# A nanobody against a Streptomyces DUF4873 protein

The target was a DUF4873 domain-containing protein from an unclassified Streptomyces, possibly just one domain of it. Its binding site lay across several strands and their adjoining loops, combining exposed aromatic side chains with polar and charged ones.

Target sequence: MPRHIESDAVLVIDGTEWAVYARVSIFGDGAQVKGWFGSLRSDDLRLERELLNARVAILRMPDGKEGLIRTSDGPSSRRGEVAFTGSGRPPA

The binder was a 123-residue nanobody (VHH), numbered sequentially rather than by an antibody scheme.

Starting sequence: QVQLVESGGGLVQAGGSLRLSCAASGATSGVYAYTWFRQAPGKEREFVAAVIVTFDLTTYLPSVKGRFTISRDNAKNTVYLQMSSLKPEDTAVYYCGGIKLDEEDPAEFYIYWGQGTQVTVSS

The predicted pose of the binder on its target:
Amino acid sequence: MPRHIESDAVLVIDGTEWAVYARVSIFGDGAQVKGWFGSLRSDDLRLERELLNARVAILRMPDGKEGLIRTSDGPSSRRGEVAFTGSGRPPA
Amino acid sequence: QVQLVESGGGLVQAGGSLRLSCAASGATSGVYAYTWFRQAPGKEREFVAAVIVTFDLTTYLPSVKGRFTISRDNAKNTVYLQMSSLKPEDTAVYYCGGIKLDEEDPAEFYIYWGQGTQVTVSS
């Protein structure tokens, strides 16, 4: 069943943890449709640059579940929010 | 309810371009995101691109990043997928999706799909 999660979360970039607010939409549960994507917001203005430089990161939800994310190159938003595409299993 | 109608598919040579359109109608004011998925014969439907309506944030399947661009024309209630540098591997039925969050439980969402449009890329 498709799910949407909005939560405080932790983003791990090269072993460094960042507090984020994550919005995650998850597709796929047994259907032929599989994928997940979303956005991250942070009070730390450096996060967007660090994530874009690293290109991949681990998103960890409050229940401890983790998922690998990738971002697009270039600017995402003037409001400190960046979109991502999930890779592999979602953190749900 | 949201109705979605895709158009713009067709046959194109490798390296060519197509622009897909997705005309949205109905109760579109509450849509959280529009998405494109595709399904090739014998494969699972896979995510291609999404635009999150707030701030028009976009994201892409890695294998199409740099080649495909999702966009919206809000005045026309239309979502586009501009595809360039097409490869035979991009051959699939492309589906437009509209995502609305459940107002009472935002952990749930509804997705509305179009009927799909065929894209065939010949070598």
């Amino acid at each position: 069943m498709p799910r949407h999660i909005e939560s405080d979360a932790v983003l791990v970039i090269d072993g460094t943890e960042w507090a984020v607010y994550a919005r995650v939409s998850i597709f796929g549960d047994g259907a032929q449709v599989k994928g997940w994507f979303g956005s991250l917001r942070s009070d730390d203005l450096r996060l967007e640059r660090e994530l874009l430089n690293a290109r991949v990161a681990i998103l960890r939800m409050p229940d401890g579940k983790e998922g690998l994310i990738r971002t697009s190159d270039g600017p995402s938003s003037r409001r400190g929010e960046v979109a991502f595409t999930g890779s592999g299993r979602p953190p749900a | 309810q949201v109705q979605l109608v895709e158009s713009g598919g067709g046959l194109v040579q490798a390296g060519g371009s197509l622009r897909l359109s997705c005309a949205a109608s109905g109760a579109t004011s509450g849509v959280y995101a529009y998405t494109w998925f595709r399904q090739a014969p014998g494969k699972e439907r896979e995510f291609v691109a999404a635009v999150i309506v707030t701030f028009d944030l976009t994201t892409y399947l890695p294998s199409v990043k740099g080649r495909f661009t999702i966009s919206r024309d809000n005045a026309k209630n239309t979502v586009y997928l501009q595809m360039s540098s097409l490869k035979p591997e991009d051959t699939a039925v492309y589906y437009c999706g509209g995502i609305k969050l459940d107002e009472e439980d935002p952990a749930e969402f509804y997705i509305y799909w179009g009927q799909g449009t065929q894209v065939t890329v010949s070598s």

All structures and changes in binding were computed from predicted interfaces, not measured. Each mutant was made from, and compared with, the best design so far, called the template.

## The loops around the target's His4 and Phe37

The first mutant combined Y32Q in CDR1 with T58Y in CDR2. Tyr32 had packed against the target's His4 and Arg23, while Thr58 grazed its Ser72 and Ala83. With these replacements in place, the binder was predicted to bind far worse. No reliable pose emerged, so any explanation was an inference: losing the ring at 32 or adding bulk at 58 could have been responsible.

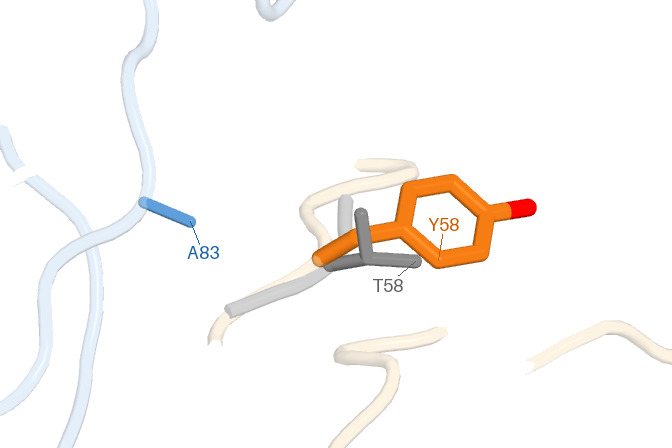
T58Y overlaid on the template's pose near target Ala83, with the old side chain gray, the new one orange and target residues blue. In every panel, a dashed line is a polar contact in that particular model; only those that persist from model to model count as bonds in the text.

Next came A33P, P106R and A107P. Ala33 had rested on the target's Phe37, and the two CDR3 residues brushed its His4. Predicted engagement fell sharply, and the binder could not be placed with confidence. Proline restricts the backbone, so adding two and removing another may have reshaped the loops.

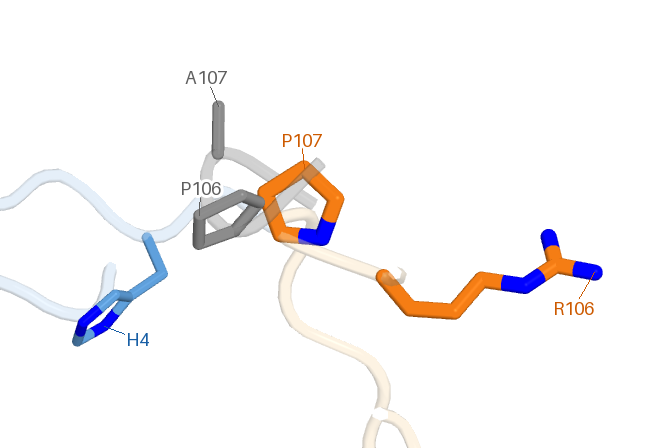
A107P and P106R overlaid on the template's pose near target His4.

Y32T and L101I altered two residues that had both packed on the target's His4. They made the binder bind far worse in the model, leaving its position uncertain. Both new side chains branch close to the backbone and may have lacked the reach to cover the histidine.

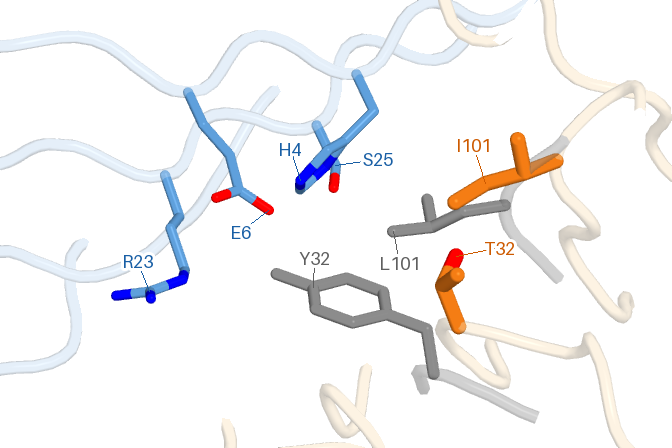
Y32T and L101I with target His4, Glu6, Arg23 and Ser25.

L101I appeared again with I99D, which replaced a CDR3 residue lying against the target's Phe27 and Phe37. As a variant of the template, this was a much weaker predicted binder, with no dependable pose. Burying a carboxylate against two aromatic rings would be costly, although L101I might also have contributed.

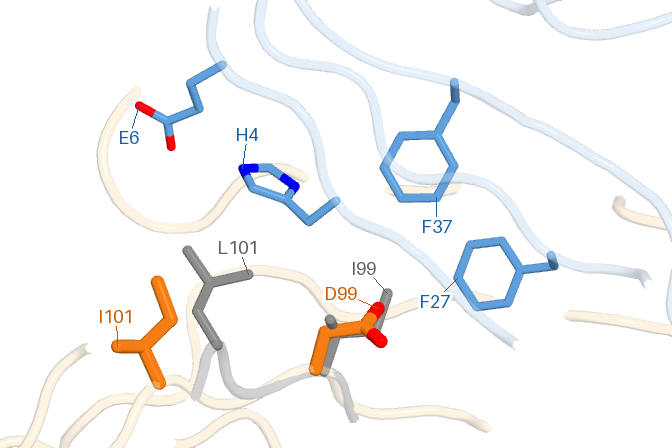
I99D and L101I overlaid on the template's pose near target His4, Phe27 and Phe37.

## CDR2 and the wider interface

D56G and L57A changed neighbors in CDR2. Asp56 had no steady contact, whereas Leu57 lay against the target's Ser77 and Glu81. With both in place, modelled binding was far worse and the pose unresolved. Alanine probably covered less surface, and glycine may have loosened the loop.

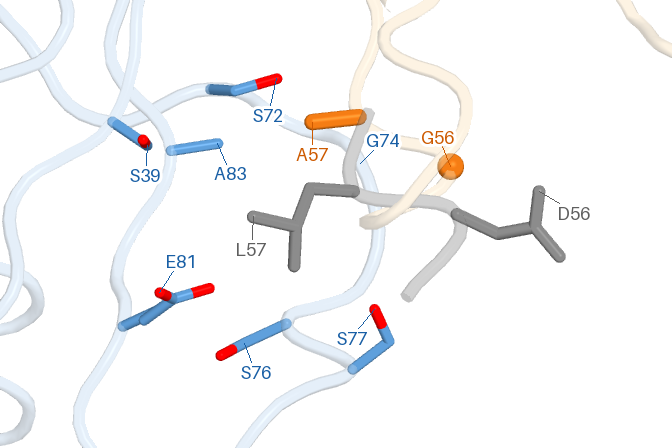
L57A and D56G with target Ser76, Ser77, Glu81 and Ala83.

The next mutant carried T54R, T59I and F109E. Thr54 had no lasting contact, and Phe109 packed on the target's Pro2, Arg3 and His4. Thr59 touched the target's Phe37, Ala83 and Phe84, and hydrogen-bonded to its backbone at 84 and 85 and to the Thr85 side chain. Computed engagement was greatly reduced, with no trustworthy complex. Isoleucine lacks threonine's hydroxyl, a plausible cause, though two new charges arrived with it.

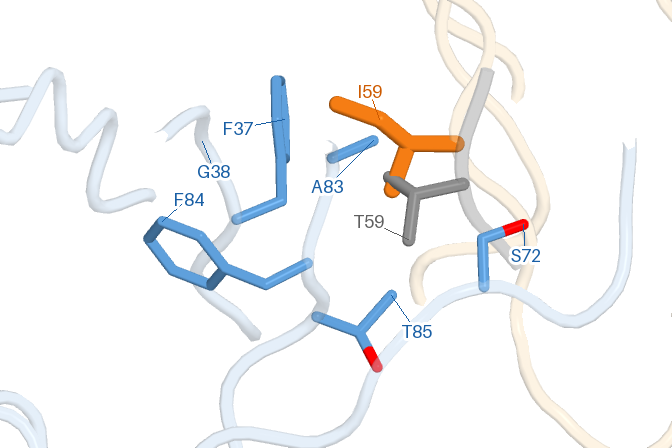
T59I with target Phe37, Ala83, Phe84 and Thr85.

L101W, P106F and I111E all fell in CDR3. Leu101 had packed on the target's His4, Pro106 skimmed it, and Ile111 met the target's Phe27. The trio was predicted to make binding far worse, and no clear pose remained. Two large rings may have crowded the histidine, while glutamate would poorly match a phenylalanine.

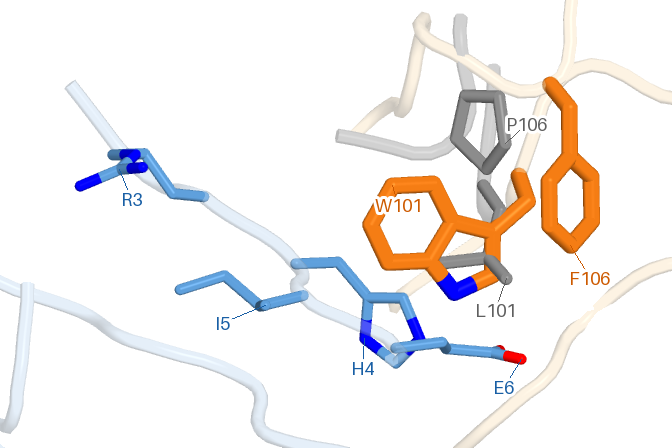
L101W and P106F overlaid on the template's pose near target Arg3, His4 and Glu6.

Y32S and F55K replaced the aromatic residues touching the target's His4 and Arg23, and its Arg79, respectively. This variant was expected to be a much weaker binder, and its placement was unreliable. Rings can stack against arginine, whereas lysine would bring a repelling charge and serine little surface.

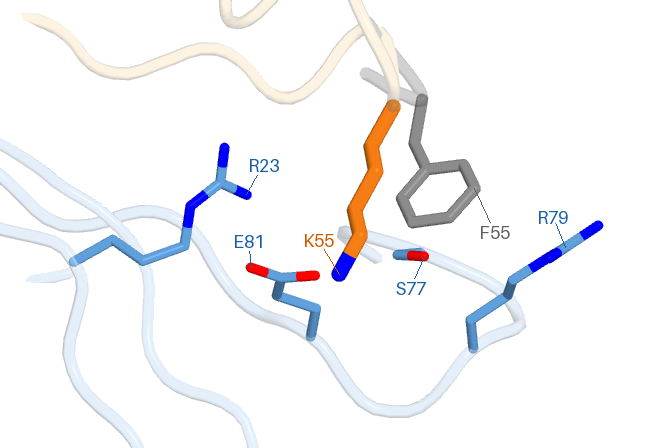
F55K overlaid on the template's pose near target Arg23, Arg79 and Glu81.

L101N and F109L changed two CDR3 contacts with the target's His4, the second also reaching its Pro2 and Arg3. With this pair, the binder was predicted to bind far worse and had no convincing pose. Polar asparagine may have substituted poorly for leucine, but the two effects could not be separated.

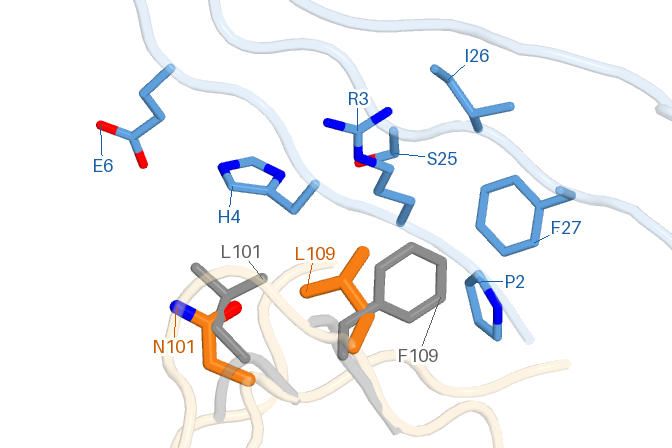
F109L and L101N with target Pro2, Arg3, His4 and Phe27.

A50L and F55Y enlarged CDR2 residues that had touched the target's Phe37 and Arg79, respectively. Modelled engagement dropped steeply, and the arrangement became uncertain. Since F55Y added only a hydroxyl, crowding at position 50 seemed the likelier cause.

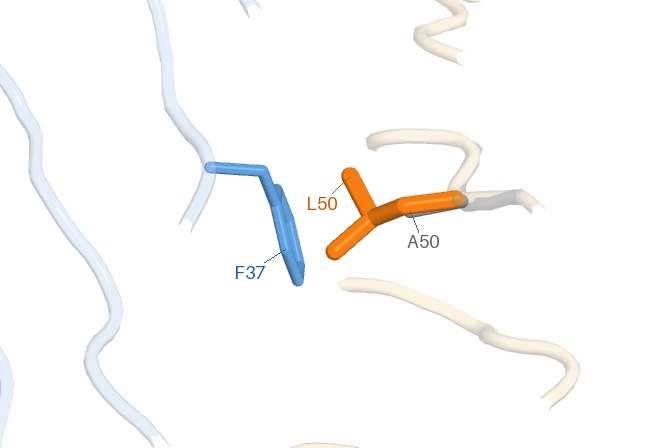
A50L overlaid on the template's pose near target Phe37.

A50Y, T58Q and I99M followed. Ala50 and Ile99 had shared the target's Phe37, Ile99 also met its Phe27, and Thr58 lightly touched its Ser72 and Ala83. These replacements made predicted binding far worse, without a credible pose. The result again fitted a shortage of room at 50, without proving it.

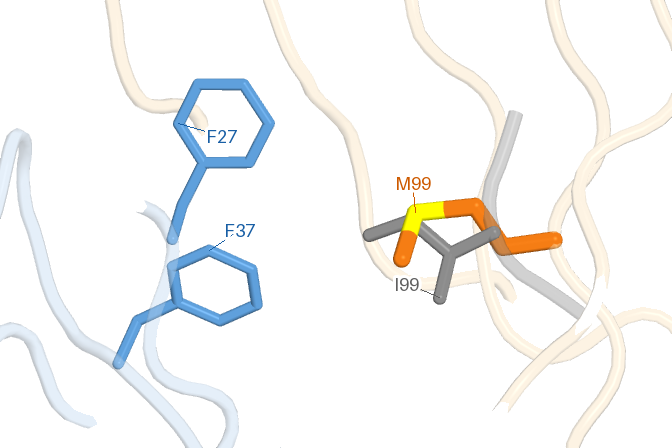
I99M with target Phe27 and Phe37.

Y32M, T59V and E108K involved the ring against the target's His4 and Arg23, the threonine bonded to its Phe84 and Thr85, and a glutamate without steady contacts. The variant was a far weaker binder in the model and could not be confidently positioned. Valine matches threonine's shape without its hydroxyl, hinting that hydrogen bonding mattered, though Tyr32 was lost too.

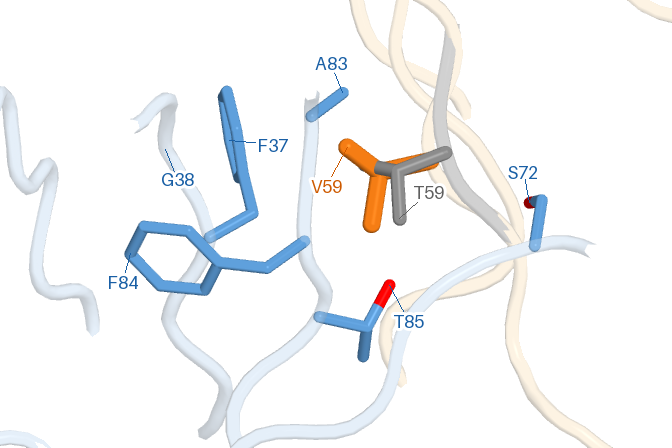
T59V overlaid on the template's pose near target Phe37, Phe84 and Thr85.

## CDR3 and the target's N-terminus

The next mutant combined A107V, F109A and I111L. Ala107 had grazed the target's His4, Phe109 covered its Pro2 through His4, and Ile111 touched its Phe27. With these in place, the binder was predicted to bind far better, and all three were carried into a new template.

Val107 brushed the target's Arg3 and His4, Ala109 kept only its Pro2, and Leu111 reached both its Pro2 and Phe27. Elsewhere, the binder's Thr35 gained packing on the target's Phe27 and Phe37. The binder's Phe55 shifted from the target's Arg79 to Arg23, which Tyr32 released, and its Lys65 no longer lay near the target's like-charged Arg55. Removing a bulky ring may have let the binder settle closer to the aromatic patch, but no single replacement could be credited.

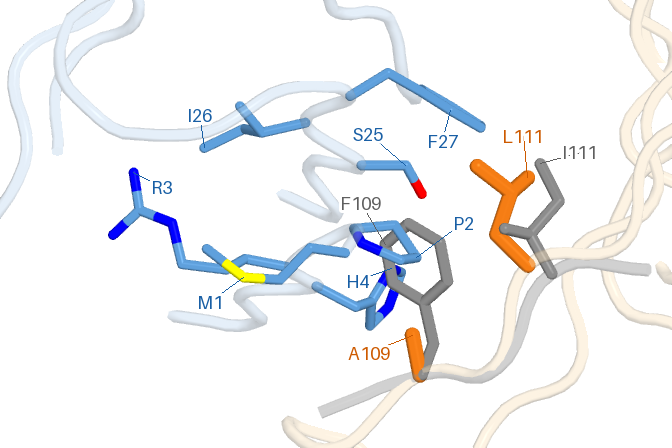
F109A and I111L with target Pro2, Arg3, His4 and Phe27.

## Position 54 and the CDR3 loop

T54K and E108A replaced two residues without steady target contacts. Predicted engagement improved, and this mutant became the template. Ala108 still made no lasting contact, while Lys54 sat near the target's Arg23, a like charge. The contacts did not explain the gain.

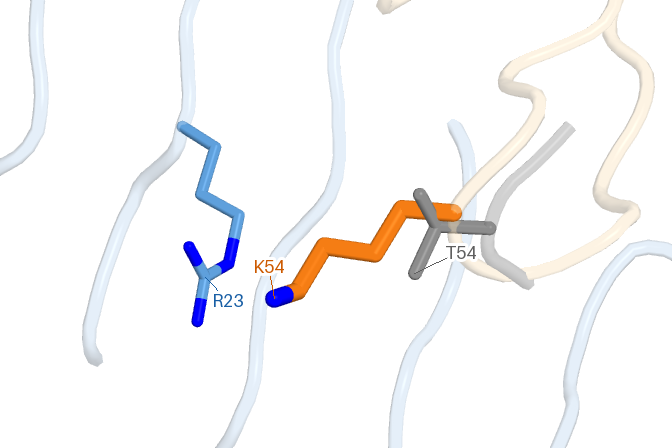
T54K with target Arg23.

K54R and G97R then changed that lysine near the target's Arg23 and a glycine just touching its Phe27. They made computed binding far worse, with no reliable pose. A long, charged side chain at the base of CDR3 may not have fitted beside the aromatic patch.

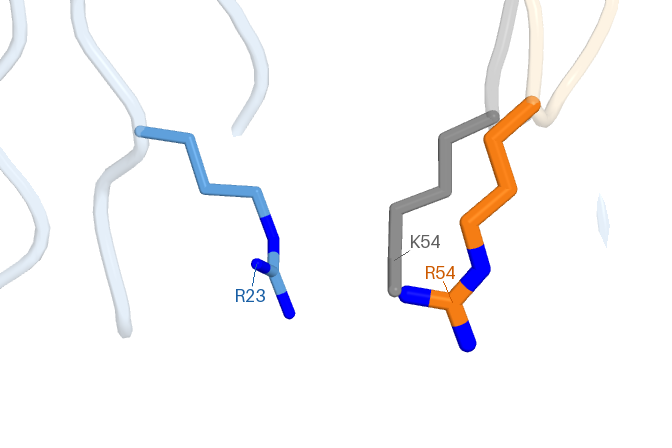
K54R overlaid on the template's pose near target Arg23.

K54R was also paired with G98L, at the adjacent glycine, which likewise grazed the target's Phe27. This variant was a much weaker predicted binder. Arg54 formed a salt bridge with the target's Glu6 but remained near its Arg23, and Leu98 made no steady contact. The binder's Ile99 gained the target's Phe37, while Thr59 lost its hydrogen bond to the target's Thr85 backbone. Leucine may have distorted the loop base, though K54R was never tested alone.

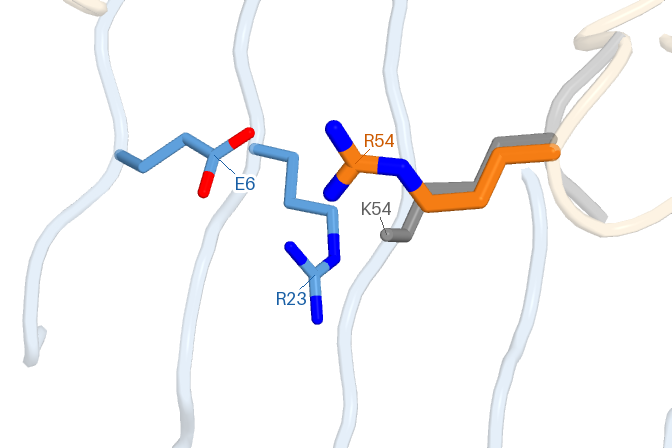
K54R with target Glu6 and Arg23.

I52T, G97S and G98A replaced an isoleucine lying on the target's Phe37 and Gly38, and both glycines beside its Phe27. With them, the binder was expected to bind far worse, and its pose was indeterminate. Threonine offered less nonpolar surface, and even small side chains might have strained the glycine positions.

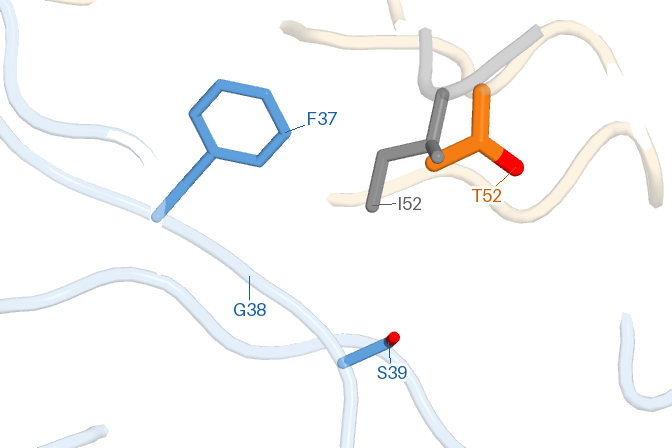
I52T with target Phe37, Gly38 and Ser39.

## CDR3 beside the target's Arg3 and His4

V107A and A109F restored two starting residues. In the template, Val107 skimmed the target's Arg3 and His4, and the Ala109 backbone hydrogen-bonded to its Arg3. Predicted engagement was reduced, so the template stayed.

Ala107 formed a backbone hydrogen bond with the target's His4, and Phe109 spread over its Pro2 through His4 and Ser25 through Phe27. The binder's framework Phe37 and Arg45 gained contacts around the target's Val33, but that phenylalanine lost the target's Lys34 and Gly35, and the binder's Thr35 lost the target's Phe27. The ring may have won its own contacts by displacing others, although only the pair was tested.

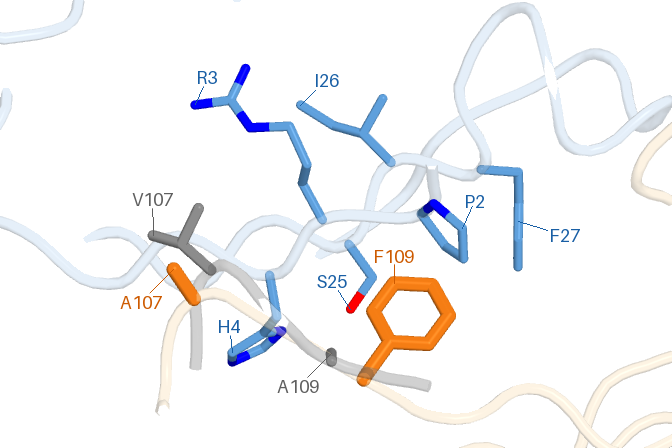
A109F and V107A with target Pro2, Arg3, His4, Ser25, Ile26 and Phe27.

## What the target wants from a binder

The best design carried T54K, A107V, E108A, F109A and I111L. It was predicted to bind far better than the starting nanobody, with a confidently modelled interface.

Final sequence: QVQLVESGGGLVQAGGSLRLSCAASGATSGVYAYTWFRQAPGKEREFVAAVIVKFDLTTYLPSVKGRFTISRDNAKNTVYLQMSSLKPEDTAVYYCGGIKLDEEDPVAAYLYWGQGTQVTVSS

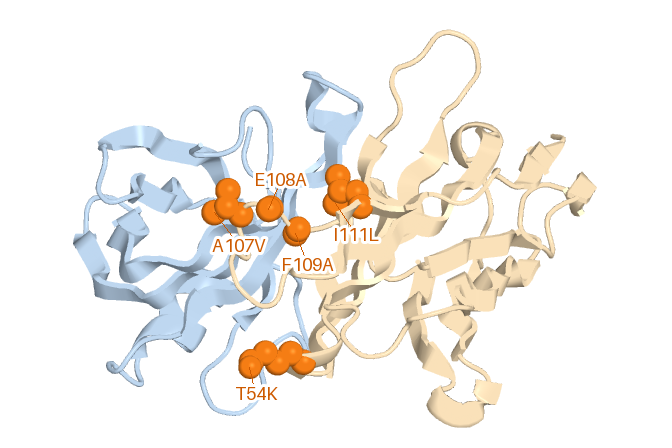
The whole final complex, with the target pale blue, the binder pale orange and side chains differing from the start as orange spheres.

The predictions favored close, largely nonpolar packing on the target's Phe27 and Phe37. The binder supplied small side chains at 33, 35 and 50, aliphatic ones at 52, 99 and 111, and framework rings at 37, 47 and 113. Its Tyr32 and Leu101 covered the target's His4, its Phe55 met the target's Arg23, and its Leu57 lay along the target's Ser76 and Ser77. Polar anchoring came from the binder's Thr59 and Tyr60 backbone, both bonded to the target's Thr85, and from a salt bridge between binder Lys65 and target Asp73.

In CDR3, the predictions preferred valine at 107 with alanine at 109, and glycines at 97 and 98. They disfavored mutants that put charge against the aromatic patch, enlarged position 50, or removed the ring at 32 or the hydroxyl at 59. Because every mutant combined replacements, these preferences remained inferences about individual positions.